# Side-chain edits to a minibinder against a MerR family regulator

A lone glutamate is the only acidic residue in an otherwise largely nonpolar and glutamine-rich site on the target, a MerR family transcriptional regulator from Cyanophyceae. The minibinder, 78 residues long, addresses this site with two helices.

Target sequence: MPKLLQIGELAKQAGLSIRTLRYYDEIGLLMPSHRTEAEYRLYSEADIARLQQILSLPQLGFALKEIRQCLENPDFSLGNVINLHLARLQEQMAV

Starting binder: PSSNFTKLLKIIKLFQEYNKAFKEKKKLKKKLKEAEEEDEEKKEEIKEKMKTIIKKIRKILIKILEIKLEIEEQENKQ

In silico complex, binder last:
């Protein structure tokens, strides 16, 4: 059985408020893959990978609108974006 | 394979460290801009702190890339 996290545990481990995770669900940015019979939100490993991207992209210069488009693009590569930023940081060290 | 949860959460925590370091970099950049033009000693101190924080940010980003590659390699072996 794949490991699933309830919203409270995910919020705690990700350093987020439960309100933030509920908001992501409400706007369709990050919807839990499963729910209990009592309708509690359950997050899968794939959901956590998507959350990781949602949290990183603003720090890499993306607006919320752009984040949704990036996550829906199968050609998107977070690794490529990070490598671009590493190159820019190297240039800043030369100044 | 069950360790991918741990790796993904570690990446999230590393981005939290990245965010904190990036905010410090922004503070140093603001201090450099606000420093008096004639105070070269203070400007050099800030520039050295900037170099240190940039090195820290690069190390964090490289670690994130290493972990992402580990996850991708595990998924490809499935």
């Amino acid at each position: 059985m794949p490991k699933l996290l309830q919203i409270g545990e995910l919020a705690k481990q990700a350093g987020l408020s439960i309100r933030t995770l509920r908001y992501y669900d409400e706007i369709g940015l990050l919807m839990p893959s499963h729910r209990t019979e009592a309708e509690y939100r359950l997050y899968s490993e794939a959901d956590i990978a998507r959350l990781q991207q949602i949290l990183s992209l603003p720090q890499l210069g993306f607006a919320l609108k752009e984040i949704r488009q990036c996550l829906e693009n199968p050609d998107f590569s977070l690794g490529n974006v990070i490598n671009l930023h590493l190159a820019r940081l190297q240039e800043q060290m030369a100044v | 394979p069950s360790s991918n949860f741990t790796k993904l959460l570690k990446i999230i925590k590393l981005f939290q460290e990245y965010n904190k370091a990036f905010k410090e970099k922004k503070k140093l950049k603001k201090k450099l801009k606000e420093a008096e033009e004639e105070d070269e000693e203070k400007k050099e101190e800030i520039k050295e702190k900037m170099k240190t924080i940039i090195k820290k940010i690069r190390k964090i980003l490289i670690k994130i890339l290493e972990i992402k590659l580990e996850i991708e390699e595990q998924e490809n072996k499935q």

All structures and effects described here come from computation, not experiment. Each trial edits the template, the best design up to that point, and is compared with it. Binder helix 1 runs past the target's Glu45, Ile48, Gln52 and Gln59, while helix 2 lies along the target stretch from Leu78 to Met93.

## Trial 1: Leu9→Phe

The Leu9→Phe variant is predicted to bind more tightly than the template. In helix 1, the leucine touches only target Gln13, whereas the ring also reaches Leu5, Leu10, Ala14 and Ile48. Filling this mostly nonpolar patch probably outweighs the hydrogen bonds lost from binder Phe5 and Gln16, and binder Asn4 forms a new one to target Glu45. The edit is carried forward.

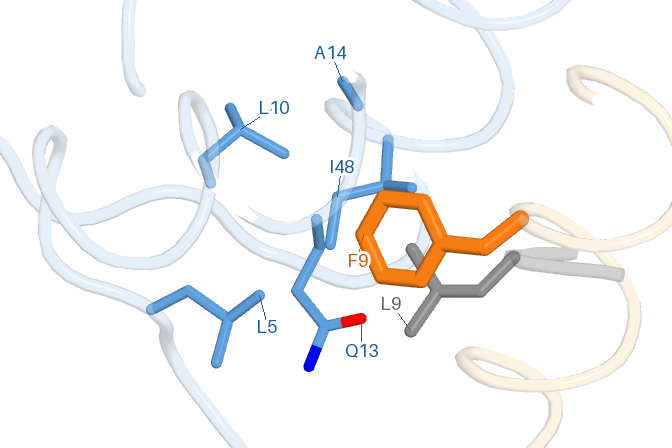
Leu9→Phe beside target Leu5, Leu10, Gln13, Ala14 and Ile48, with the old side chain gray, the new one orange and target residues blue. Only one of the repeated predictions is pictured each time, with dashes for its possible hydrogen bonds; some don't hold up in repeat predictions, and the text doesn't count them.

## Trial 2: Phe5→Trp/Arg58→Asp

Under Phe5→Trp/Arg58→Asp, predicted affinity drops sharply, and the pair is discarded. In the template, Phe5 rests against target Lys3, Leu5, Glu45 and Ile48, while Arg58 in helix 2 lies on Leu86 and Leu89 and hydrogen-bonds to Gln90. The variant cannot be placed reliably, and neither edit can be singled out.

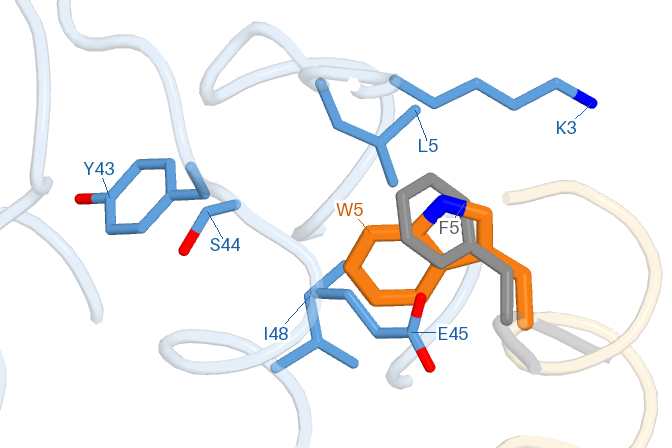
Phe5→Trp, laid onto the template's pose, near target Lys3, Leu5, Glu45 and Ile48.

## Trial 3: Leu8→Glu/Lys55→Arg

Bearing Leu8→Glu/Lys55→Arg, the binder is expected to bind less strongly, so the template stands. Leu8 covers target Ile48 and Ala49. Glu8 instead brings a negative charge near target Glu45, although its backbone hydrogen-bonds to Gln52. Arg55 fails to hold the lysine's contact with target Met93. Repulsion and lost packing may both contribute.

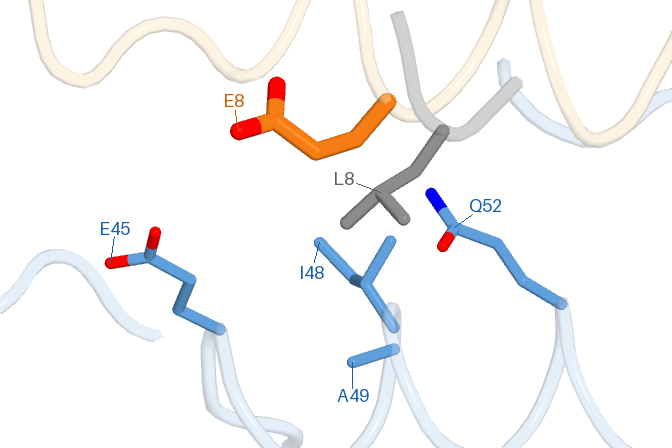
Leu8→Glu with target Glu45, Ile48, Ala49 and Gln52.

## Trial 4: Ile62→Arg

Modelled binding after Ile62→Arg remains comparable, and the edit is not kept. Both side chains lean on target Leu86 from helix 2, so the arginine's hydrocarbon stem can apparently stand in for isoleucine.

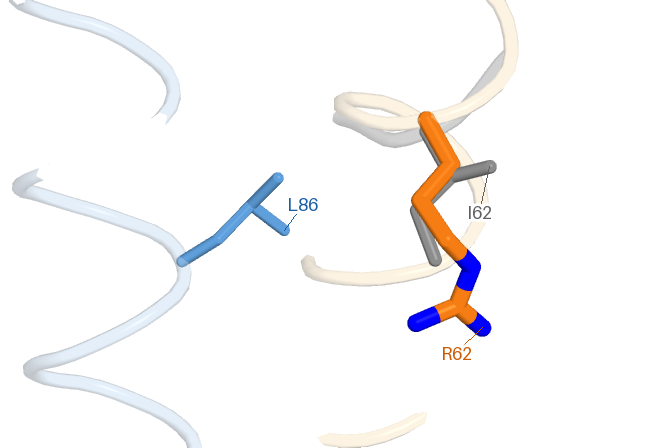
Ile62→Arg next to target Leu86.

## Trial 5: Phe5→Leu/Leu61→Met

Phe5→Leu/Leu61→Met is a large predicted loss for binding and is dropped. It removes the ring beside target Leu5 and Ile48 and replaces the branched side chain that meets target Ile82 and Leu86. Both edits preserve nonpolar character, yet no dependable binding arrangement emerges, leaving the cause unresolved.

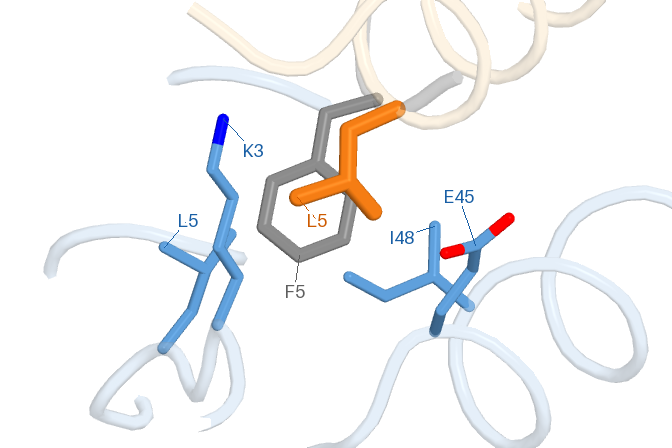
Phe5→Leu with target Lys3, Leu5, Glu45 and Ile48.

## Trial 6: Leu8→Phe/Phe15→Asn

The computed verdict on Leu8→Phe/Phe15→Asn is strongly affinity-reducing, and the template is unchanged. Leu8 sits on target Ile48 and Ala49, while Phe15, midway along helix 1, spans Ser56, Gln59, Leu60, Leu78 and Ile82. A small polar asparagine is unlikely to cover that surface. However, the variant's position is uncertain and the edits are not tested separately.

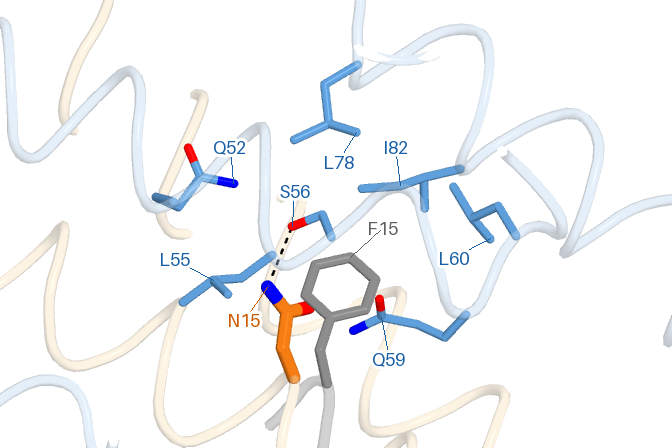
Phe15→Asn among target Ser56, Gln59, Leu60, Leu78 and Ile82.

## Trial 7: Leu8→Tyr/Asn19→Gly

The Leu8→Tyr/Asn19→Gly variant is predicted to bind more tightly than the template. Tyr8 keeps the leucine's contacts with target Ile48 and Ala49 and extends to Glu45 and Gln52. Gly19 gives up the asparagine's hydrogen bond to target Gln59 and only grazes that residue. Broader coverage by the ring or relief of crowding could be responsible. Both edits enter the template.

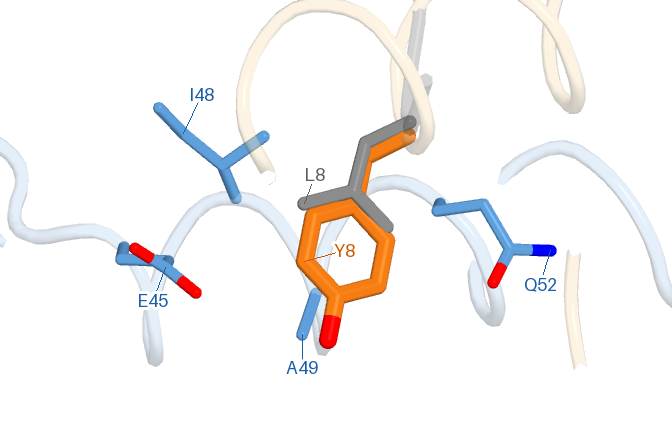
Leu8→Tyr against target Glu45, Ile48, Ala49 and Gln52.

## Trial 8: Arg58→Asn

Under Arg58→Asn, predicted affinity holds steady, and arginine stays. The shorter asparagine makes only glancing contact with target Leu86, Leu89 and Gln90, suggesting that the arginine's packing on the leucines brings little net benefit.

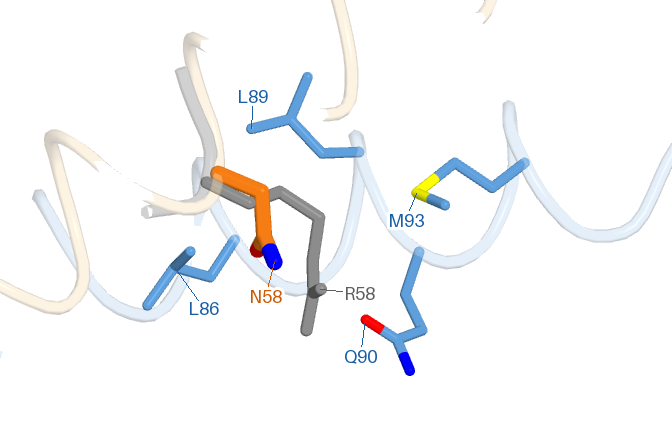
Arg58→Asn facing target Leu86, Leu89, Gln90 and Met93.

## Trial 9: Lys68→Arg

Bearing Lys68→Arg, the binder is expected to bind with about the same strength. Either long, positive side chain rests on target Leu78 from late in helix 2. A hydrogen bond from binder Arg58 to target Gln90 appears without evident benefit, and the edit is set aside.

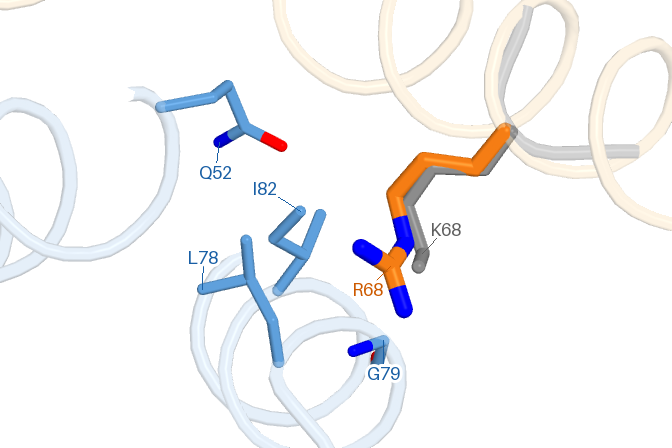
Lys68→Arg near target Gln52, Leu78, Gly79 and Ile82.

## Trial 10: Gly19→Val

Modelled binding after Gly19→Val deteriorates greatly, so glycine remains. Valine presses on target Gln59, which glycine scarcely reaches, but binder Phe15 loses contact with target Leu78. The branched side chain may keep helix 1 from seating closely.

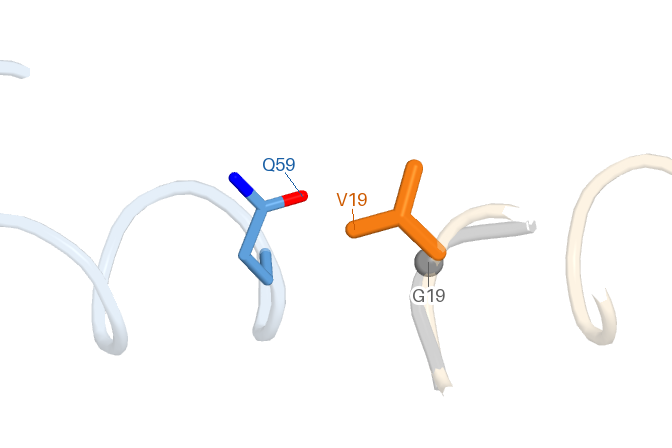
Gly19→Val beside target Gln59.

## Trial 11: Tyr18→Trp

Tyr18→Trp is a large predicted loss for binding and is not adopted. Both rings lie on target Gln59 and Leu60, while binder Arg58 loses its contact with target Leu89. The bulkier indole may shift the helices, but the contacts do not explain so large an effect.

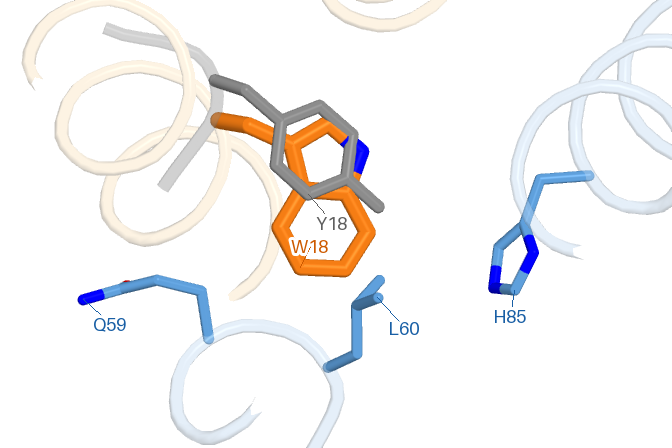
Tyr18→Trp with target Gln59, Leu60 and His85.

## Trial 12: Tyr8→Asp

The computed verdict on Tyr8→Asp is affinity-reducing, and tyrosine is retained. Aspartate still touches target Ile48 and Ala49 but no longer reaches Glu45 or Gln52. The decline comes even though binder Glu75 ceases to sit near the like charge of target Glu45. As with glutamate in trial 3, an acid seems poorly suited to this nonpolar patch with its acidic neighbour.

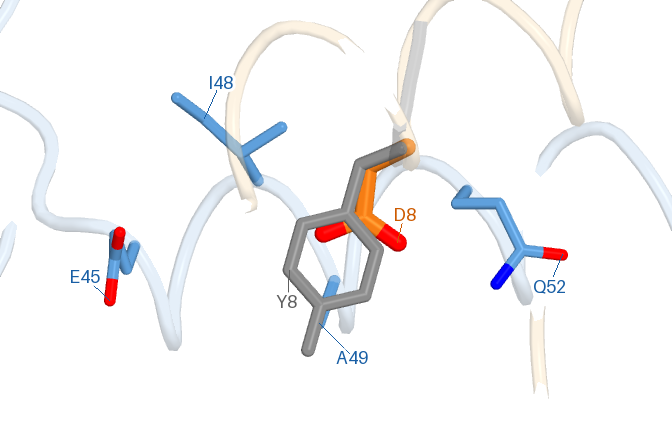
Tyr8→Asp near target Glu45, Ile48, Ala49 and Gln52.

## Trial 13: Arg58→Met

Taken alone, Arg58→Met is expected to tighten binding. Methionine keeps the contacts with target Leu86 and Leu89 and adds packing on Gln90, while binder Lys51 now meets target Met93. Its likely advantage is covering the leucines without a charge, which neither arginine nor the short asparagine can do. The edit joins the template.

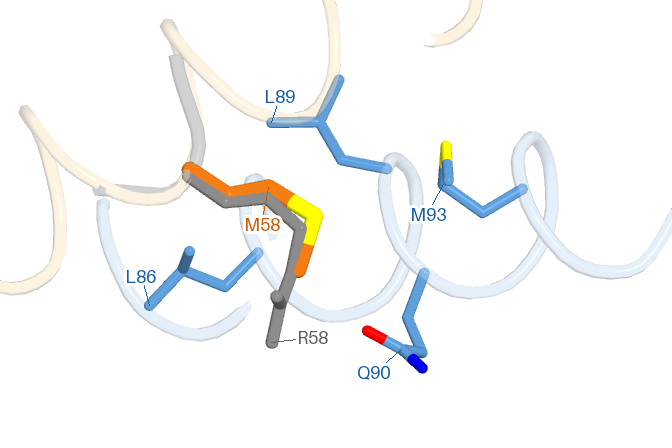
Arg58→Met against target Leu86, Leu89, Gln90 and Met93.

## Trial 14: Phe5→Met/Ile57→Glu

Under Phe5→Met/Ile57→Glu, predicted affinity changes little, and the pair is not kept. Met5 retains target Lys3, Glu45 and Ile48 but misses Leu5, and Glu57 touches target Leu89 as isoleucine does. Binder Ile54 gains contact with target Gln92, while binder Asn4 loses its hydrogen bond to Glu45. Both edits may be tolerated, or their effects may cancel.

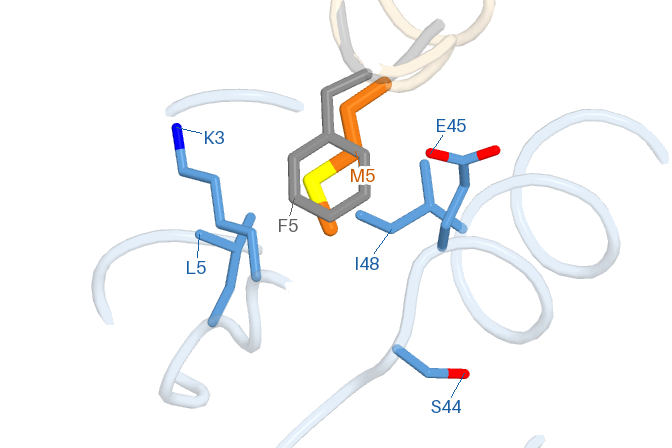
Phe5→Met with target Lys3, Leu5, Glu45 and Ile48.

## Trial 15: Gln16→Arg

Bearing Gln16→Arg, the binder is expected to bind about as strongly as before, so glutamine stays. Arginine hydrogen-bonds to the backbone of target Ala14, which glutamine only brushes. The new bond may merely repay the cost of immobilising a long side chain and displacing water.

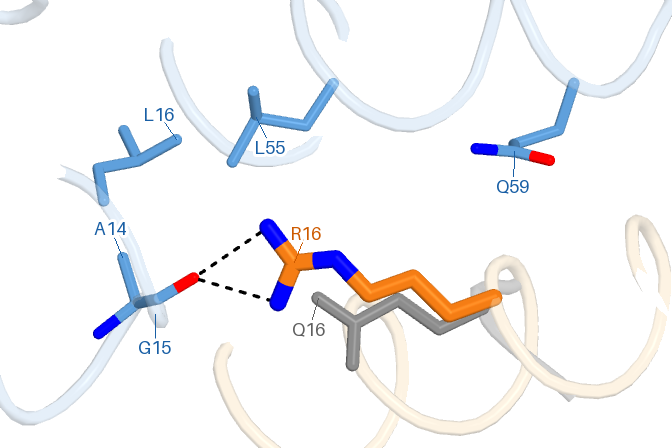
Gln16→Arg near target Ala14, Gly15 and Leu16.

## Trial 16: Phe5→Trp/Ile54→Lys

Modelled binding after Phe5→Trp/Ile54→Lys deteriorates, and the pair is rejected. Trp5 keeps the phenylalanine's contacts, adds target Leu4 and Ser44, and hydrogen-bonds to Glu45. Lys54 still lies on target Leu89 and Met93 and bonds to Gln92, but binder Lys25 loses its own bond to that residue. A charge beside nonpolar residues or an oversized ring could be the cost. Both variants containing Trp5 fare poorly, though neither isolates it.

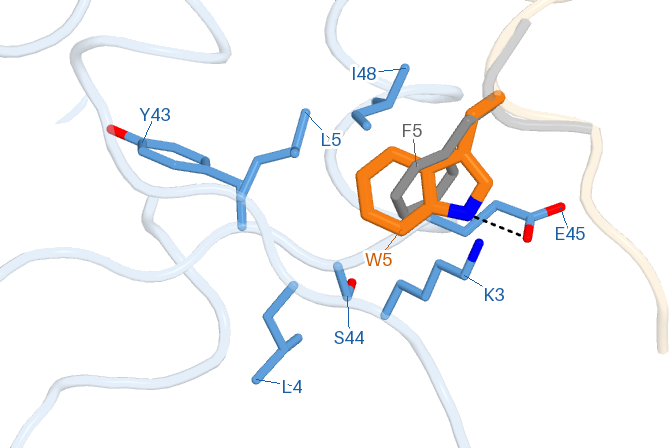
Phe5→Trp among target Lys3, Leu4, Leu5, Ser44, Glu45 and Ile48.

## The final design and what the target wants

The best design is that of trial 13, carrying Leu8→Tyr/Leu9→Phe/Asn19→Gly/Arg58→Met. It is predicted to bind far better than the starting design, with a confidently modelled interface.

Final binder: PSSNFTKYFKIIKLFQEYGKAFKEKKKLKKKLKEAEEEDEEKKEEIKEKMKTIIKKIMKILIKILEIKLEIEEQENKQ

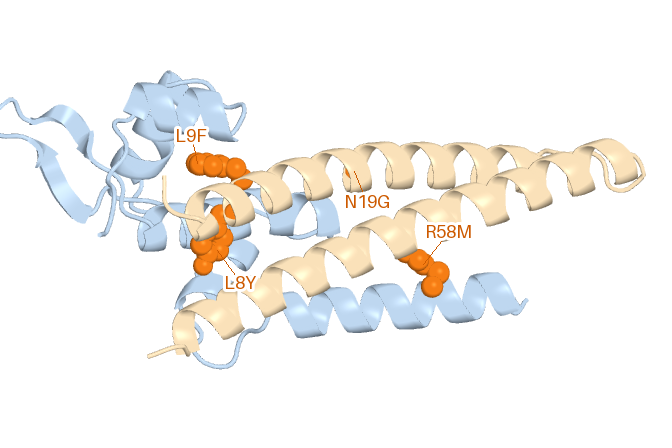
The final complex, with the target pale blue, the binder pale orange and side chains that differ from the start as orange spheres.

On helix 1, the predictions favor aromatic coverage. Phe9 fills the patch around target Leu5, Leu10 and Ile48, and Tyr8 spans target Glu45 to Gln52. Phe15 lies against target Leu60, Leu78 and Ile82, and Phe5 against Leu5 and Ile48, although these two are only tested in paired edits. Opposite target Gln59, the models prefer tyrosine to tryptophan at binder position 18 and glycine to valine at 19.

On helix 2, they favor a long, uncharged side chain such as methionine at 58, over target Leu86 and Leu89, with binder Ile54 and Leu61 extending the nonpolar face. Binder positions 62 and 68, like 16 on helix 1, accept arginine without predicted gain.

The predictions argue against an acid at binder position 8 and added bulk at 18 or 19, and suggest caution with tryptophan at 5. They reward well-fitted nonpolar packing more than additional hydrogen bonds.